User: The target is an immunity 8 family protein from an unclassified Bradyrhizobium.

Target sequence: MRATLKSLVPNDYPSLEQFTPDDEQNFGLWLTLDIGPADSDGAEIFQLLYCSPIWFHEHELGDGVRSGEHTVFTKIYDRHALVAFVESRVQACEGIDWHEIALKLSRLFHWEFDGYSPST

Starting minibinder: QLTPEELRLRIALRYVRRRAEYYGVPLTDEELREIAEMLASYPGGNFPRGQEEAFAILRRKRQ

Predicted starting complex, target first:
Amino acid sequence: MRATLKSLVPNDYPSLEQFTPDDEQNFGLWLTLDIGPADSDGAEIFQLLYCSPIWFHEHELGDGVRSGEHTVFTKIYDRHALVAFVESRVQACEGIDWHEIALKLSRLFHWEFDGYSPST
Amino acid sequence: QLTPEELRLRIALRYVRRRAEYYGVPLTDEELREIAEMLASYPGGNFPRGQEEAFAILRRKRQ
């Protein structure tokens, strides 16, 4: 079984093409990825922060340690490079079933079912 | 044409509904809407952070 990127859109713009940062070296963009099995129409939800290091410093770093998980950094905004990177990493994910693939994807992207607690 | 907040709300509704079903956490329609609106209020749609707060609030309400 292999994964396919079904959709990649910003959370507060209609499409990636409709986002233009005011400063290409200081931006942050929360993205929703729909990723599912290549042989079906289904997909699950993944989140990604795409940002410059300056933006991450200003908006995501506080006083303590902050993991850089599920973040893609770029010095200068380039939506085509982002899409190529995401597609390449998604296409490299294969497994025996979807759950195995979703776990592999979750190392890169924040899987919607990440952080399960048995006491909830 | 949808506003940024309306776009975020559409994704947030999908996100909350799917998580509640997956973890077996029953939500009323009002709870679902409240949590999704809270997620949609996060600037830019920082759903990973917003969901942590949402689940913490829900746990406290159900103690």

What site does the binder cover?

Reply: A patch of strands and loops where acidic Asp12, Asp34, Glu44 and Glu112 lie among Trp30, Ile45, Phe113 and Tyr116. The binder's first helix makes most contacts, helped by a loop and the start of helix 3. All structures and effects on binding here are computed, not measured.

User: Would R18Y make a stronger or weaker binder?

Reply: Weaker, by prediction. Arg18, in binder helix 1, forms salt bridges with target Glu44 and Glu112. Tyrosine hydrogen-bonds to Glu44 but loses the bridges and the contact with target Ile45, suggesting that charge matters here.

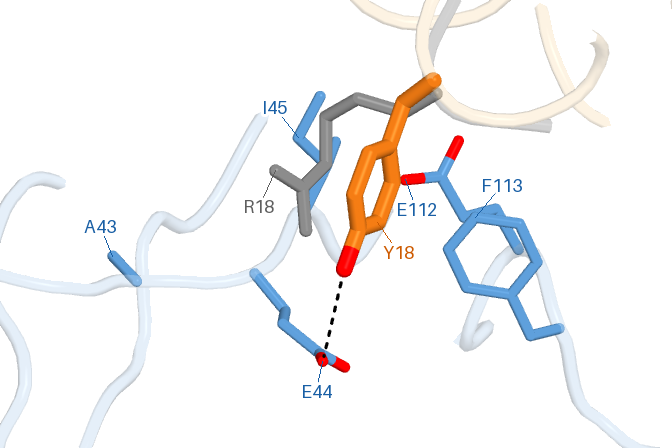
R18Y near target Glu44 and Glu112, with the old side chain gray, the new one orange and target residues blue. Dashes in these pictures mark polar contacts in a single prediction; the description keeps to bonds found in a majority of the models.

User: Is binding lower or higher after R59Q?

Reply: Neither; it is predicted to be essentially the same. In helix 3, arginine only grazes target Thr120 and glutamine grazes Tyr116, so little seems at stake. The starting design stays.

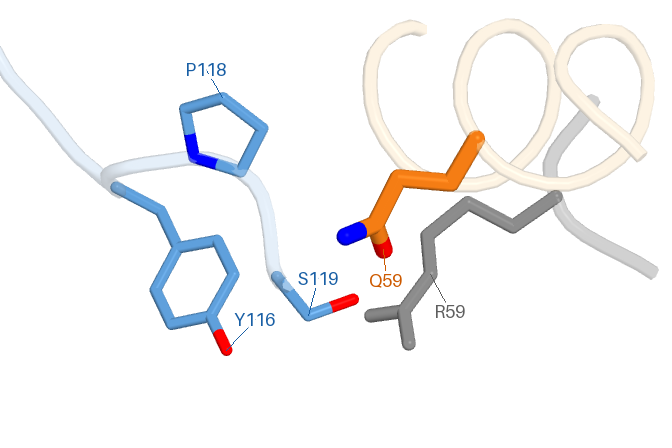
R59Q near target Tyr116, Pro118 and Ser119, with the old binder laid onto the new pose.

User: Could I11V, R18K and R49E together cost the binder some grip?

Reply: Yes, the predicted grip loosens greatly. In helix 1, Val11 keeps target Thr32 but loses Asn11. Lys18 still pairs with target Glu112 and bonds to the Ala43 backbone, but gives up Glu44, Ile45 and Phe113. Binder position 49 has no lasting contact either way. No single mutation can be blamed.

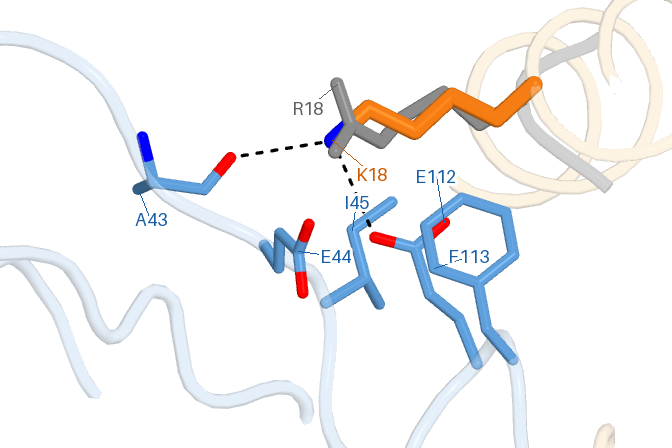
R18K near target Ala43, Glu44 and Glu112.

User: With R18I alone, would you call the binder stronger or weaker?

Reply: Weaker, in the model. Isoleucine rests against target Ile45 and Phe113 but cannot pair with the glutamates. As with tyrosine, packing apparently cannot replace the salt bridges.

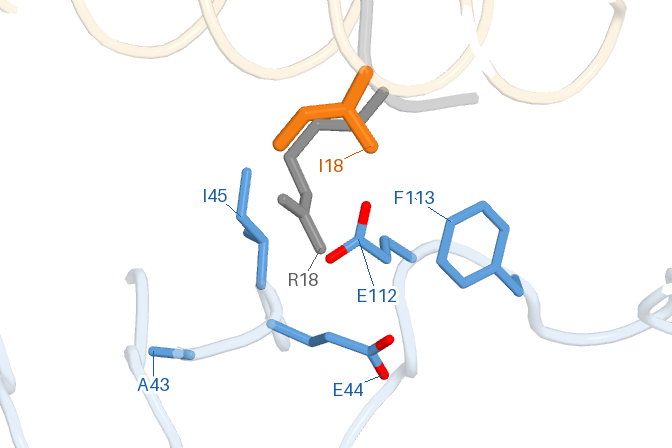
R18I near target Glu44, Ile45, Glu112 and Phe113.

User: Does P4I lower or raise binding?

Reply: It lowers predicted binding. Either residue, early in helix 1, lies against target Asp12, so that contact doesn't explain it. Binder Tyr15 loses its packing with target Ile45 and Gln47, perhaps because the helix shifts.

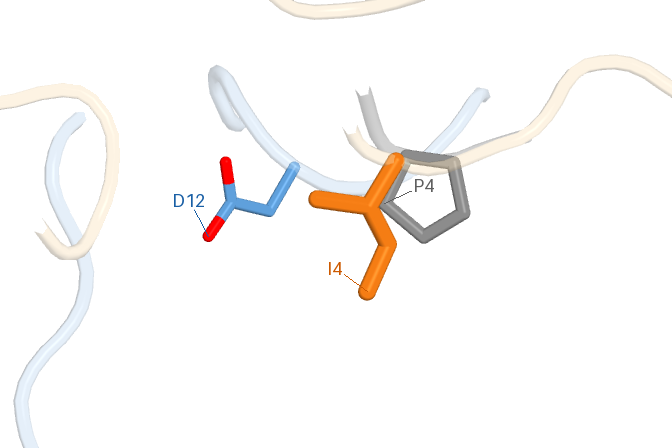
P4I beside target Asp12.

User: Could R59L loosen the grip?

Reply: No, the computed grip stays about as before. Leucine makes no stable contact, but arginine's brush with target Thr120 was marginal anyway. The start remains the best design so far.

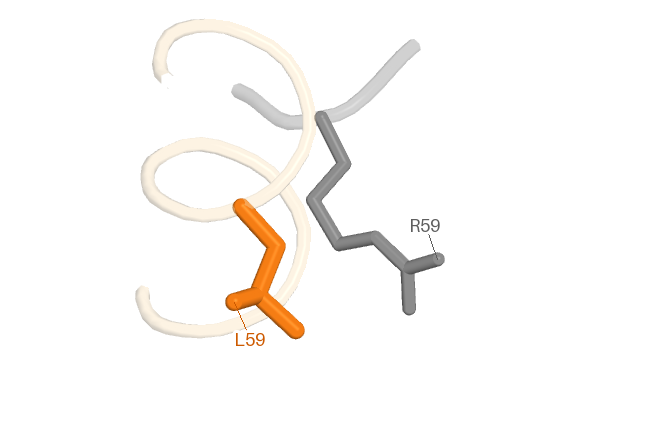
R59L, with the old binder laid onto the new pose and no target residue close enough to draw.

User: Would Y22R give a stronger or weaker binder?

Reply: Stronger, by prediction, and this variant becomes the best design so far. Tyrosine, in helix 1, leans on target Phe113. Arginine keeps that contact, adds a salt bridge to target Glu44 and lies against Tyr116, to which its backbone also hydrogen-bonds. A long chain with a positive tip probably suits this spot, where aromatic and acidic residues meet.

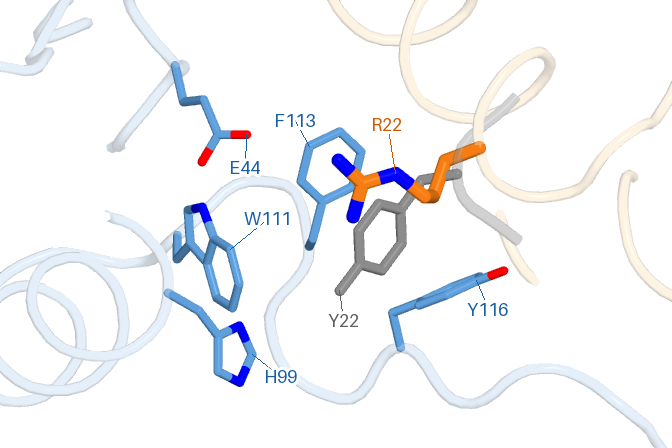
Y22R near target Glu44, Phe113 and Tyr116.

User: From there, is binding lower or higher after P4F, R22L and Y23H?

Reply: Much lower, as computed. The variant has no reliable placement on the target, so its contacts can't be read. It replaces binder residues that touched target Asp12, Glu44, Phe113 and Tyr116, but each mutation's share is unknown.

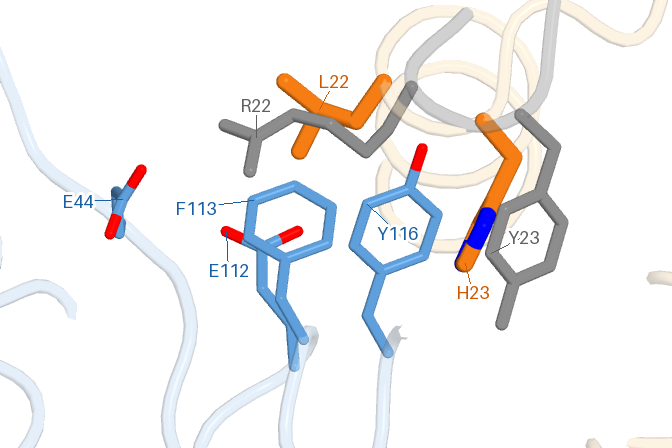
R22L and Y23H near target Glu44, Phe113 and Tyr116, with the variant laid onto the earlier design's pose.

User: Could L7Q, N46M and R62V cost some grip?

Reply: Yes, the modelled grip loosens sharply. Leu7 in helix 1 sits against target Tyr13 and Pro14; glutamine leaves Pro14 and bonds to the Pro10 and Tyr13 backbones. Binder loop residue 46 moves from target Trp30 to Gln47, and residue 62 loses a faint touch on target Ser119. Binder Arg22 also lets go of target Tyr116. Lost packing against rings may contribute.

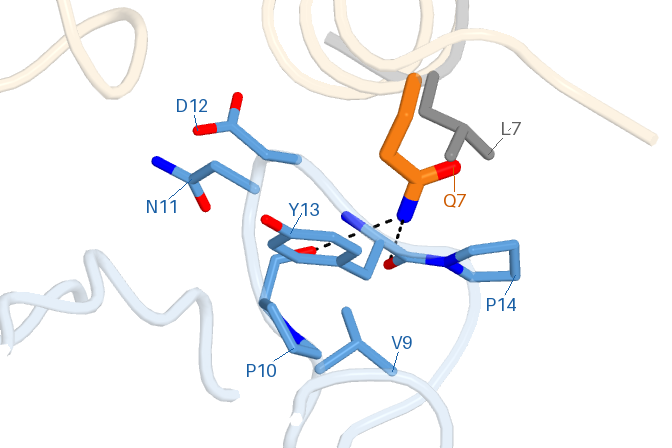
L7Q near target Pro10, Tyr13 and Pro14.

User: Would L7V leave the binder stronger or weaker?

Reply: Neither; predicted binding is comparable, and Leu7 stays. Valine still meets target Tyr13 and Pro14 and adds Asp12, so a smaller nonpolar side chain seems sufficient.

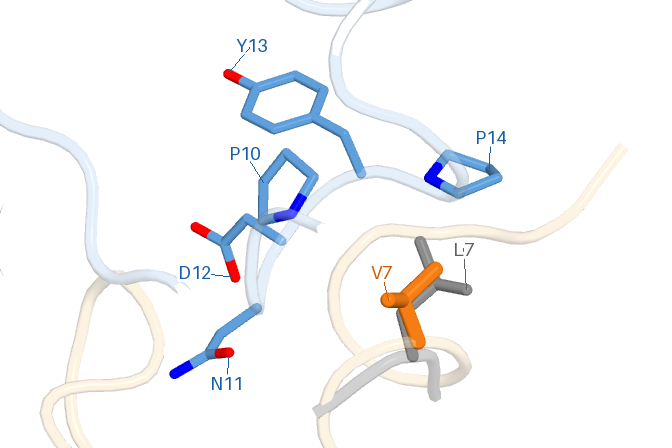
L7V near target Asp12, Tyr13 and Pro14.

User: Is binding lower or higher with R14F, R18K and Y23F?

Reply: Far lower, by prediction. Along helix 1, Phe14 forfeits the salt bridge to target Asp34, and Lys18 those to Glu44 and Glu112. Binder Phe23 keeps target Tyr116 and adds Phe113. The missing charge pairs are a plausible cause, though no mutation is isolated.

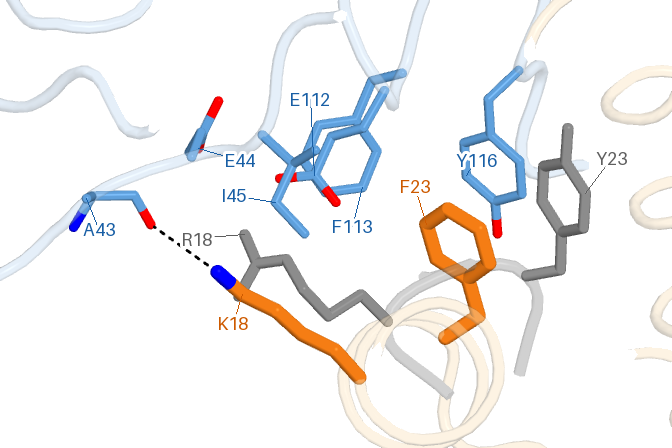
R18K and Y23F near target Glu44, Glu112, Phe113 and Tyr116.

User: Could L2M, R19L and F55R cost some grip?

Reply: No, the predicted grip tightens, and all three carry forward in the best design so far. In helix 3, Phe55 had no lasting contact, whereas arginine hydrogen-bonds to the target's Asp114 backbone. In helix 1, Leu19 keeps target Phe113 but drops arginine's bond to the Glu112 backbone, which binder Gln51 now reaches. Binder residue 2 stays unengaged. Better anchoring of helix 3 may explain the gain, but the credit belongs to the set.

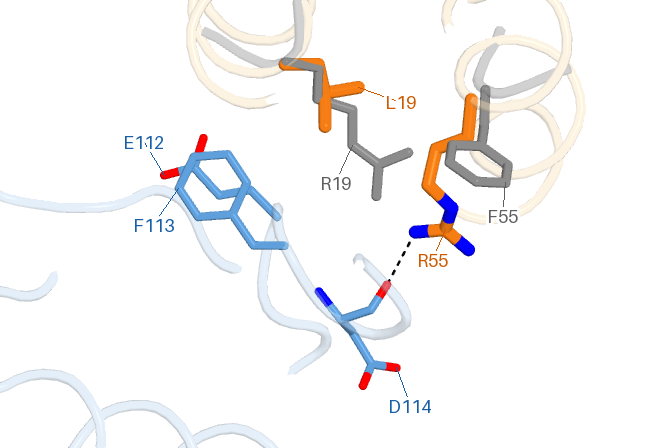
R19L and F55R near target Glu112, Phe113 and Asp114.

User: Would G45Q make that binder stronger or weaker?

Reply: Much weaker, in the model. The backbone of binder Gly45 bonds to target Asn11. With glutamine, the loop bonds to target Trp30 instead, and binder Asn46 loses its packing there. Binder Arg8 also loses its backbone bond to Asn11. Glycine probably allows a loop shape that glutamine disfavors.

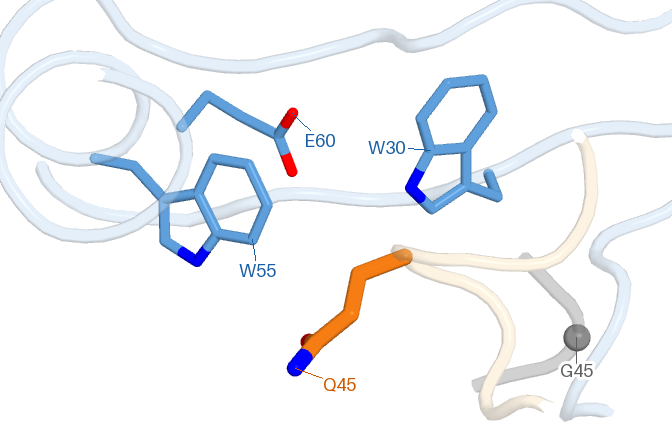
G45Q near target Trp30, Trp55 and Glu60, with the old binder laid onto the new pose.

User: Is binding lower or higher after R18K, R55F and K61R?

Reply: Predicted binding is far lower. Binder Lys18 keeps target Glu112 but trades Glu44 for the Ala43 backbone. Binder Phe55 lies along target Asp114 to Tyr116 without arginine's hydrogen bond, and binder residue 61 makes no stable contact either way. Lysine again misses Glu44, perhaps for lack of arginine's reach and broad tip, but its own cost is unknown.

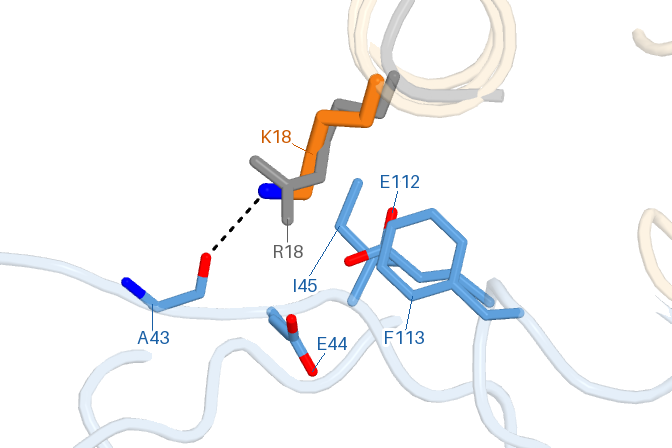
R18K beside target Ala43, Glu44, Ile45 and Glu112.

User: Could Q51I weaken the hold?

Reply: No, the computed hold is about the same, and Gln51 stays. Isoleucine loses the hydrogen bonds from helix 3 to target His110 and the Glu112 backbone. Binder Tyr15 gains a bond and packing with target Gln47, which may compensate.

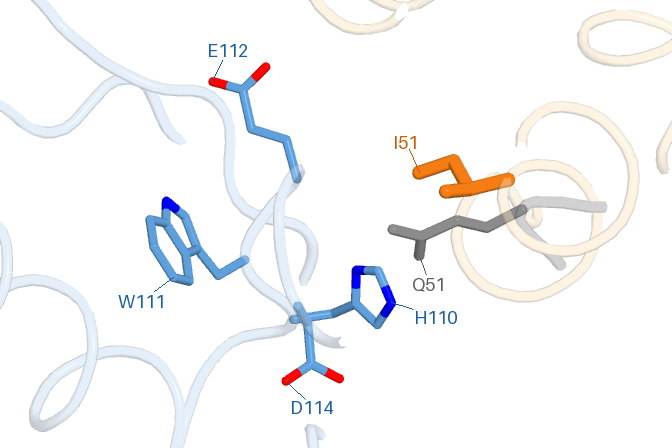
Q51I near target His110 and Glu112.

User: With R22I, is the binder stronger or weaker?

Reply: Much weaker, by prediction. Isoleucine keeps arginine's contacts with target Phe113 and Tyr116, and the Glu44 salt bridge is already absent in the best design so far, so direct contacts don't explain it. Binder Arg18 and Leu19 lose packing with target Glu44 and Phe113, respectively. That, or less positive charge near the acidic patch, may be responsible.

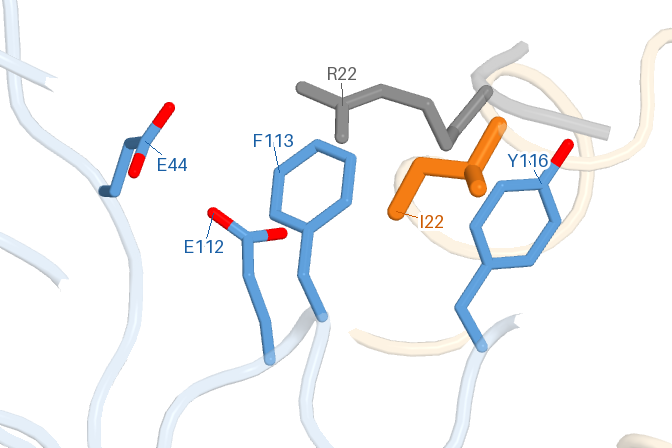
R22I near target Glu44, Phe113 and Tyr116.

User: Does Y23E lower or raise binding?

Reply: Neither; modelled binding is essentially unchanged, so binder Tyr23 stays. Glutamate still rests against target Tyr116 and adds a hydrogen bond to it, while binder Arg22 loses its own. The exchange seems roughly even.

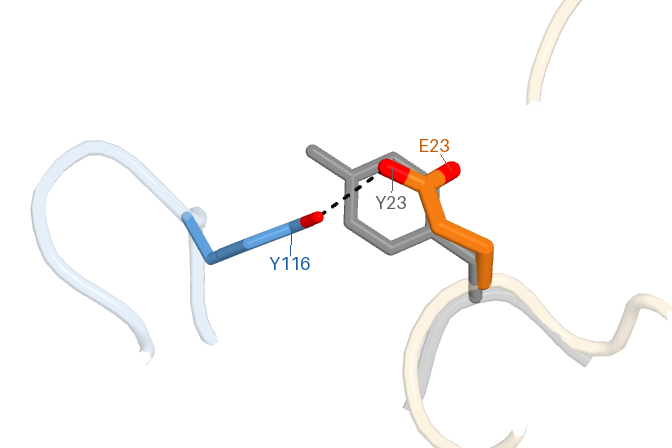
Y23E beside target Tyr116.

User: Could L7A, Y23E and A56E cost some grip?

Reply: No, the expected grip stays about as before, and none is adopted. Binder Ala7 keeps target Tyr13 and swaps Pro14 for Asp12, while binder Met2 picks up Pro14, possibly compensating. Glu23 again bonds to target Tyr116, and binder position 56 has no lasting contact either way.

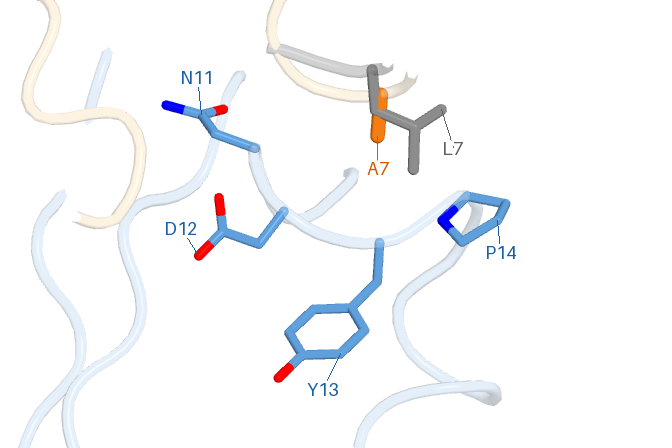
L7A near target Asp12, Tyr13 and Pro14.

User: Which design is best overall?

Reply: The one carrying L2M, R19L, Y22R and F55R. It is predicted to bind far better than the start, with a confidently modelled interface.

Final sequence: QMTPEELRLRIALRYVRRLAERYGVPLTDEELREIAEMLASYPGGNFPRGQEEARAILRRKRQ

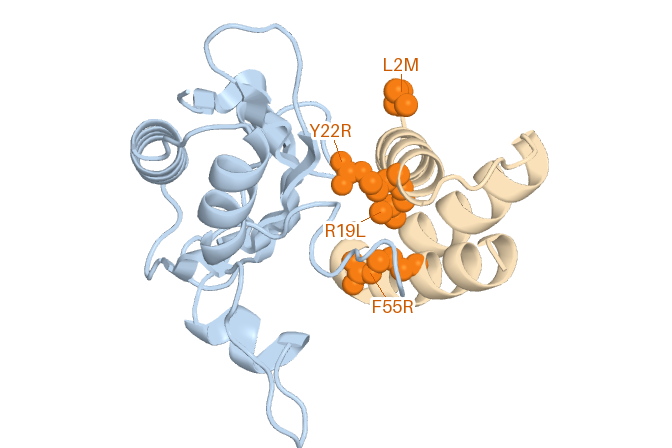
The final complex, with the target pale blue, the binder pale orange and side chains that differ from the start as orange spheres.

User: What does this target want from a binder?

Reply: The predictions favor a helix that presents arginines to the target's acids: binder Arg8 to Asp12, Arg14 to Asp34, and Arg18 to Glu44 and Glu112. They also favor binder Arg22, beside target Phe113 and Tyr116. Between these, binder Leu7, Ile11, Tyr15 and Leu19 supply nonpolar packing. Glycine suits loop position 45, and binder Arg55 offers a hydrogen bond to the target backbone, though its benefit appears only in combination.

Binder position 7 tolerates smaller nonpolar residues, and positions 23, 51 and 59 accept some change. The predictions argue against uncharged replacements for Arg18 or Arg22, glutamine at 45 and isoleucine in place of Pro4. Lysine at 18 is also suspect, since every combination containing it is predicted to bind far more weakly.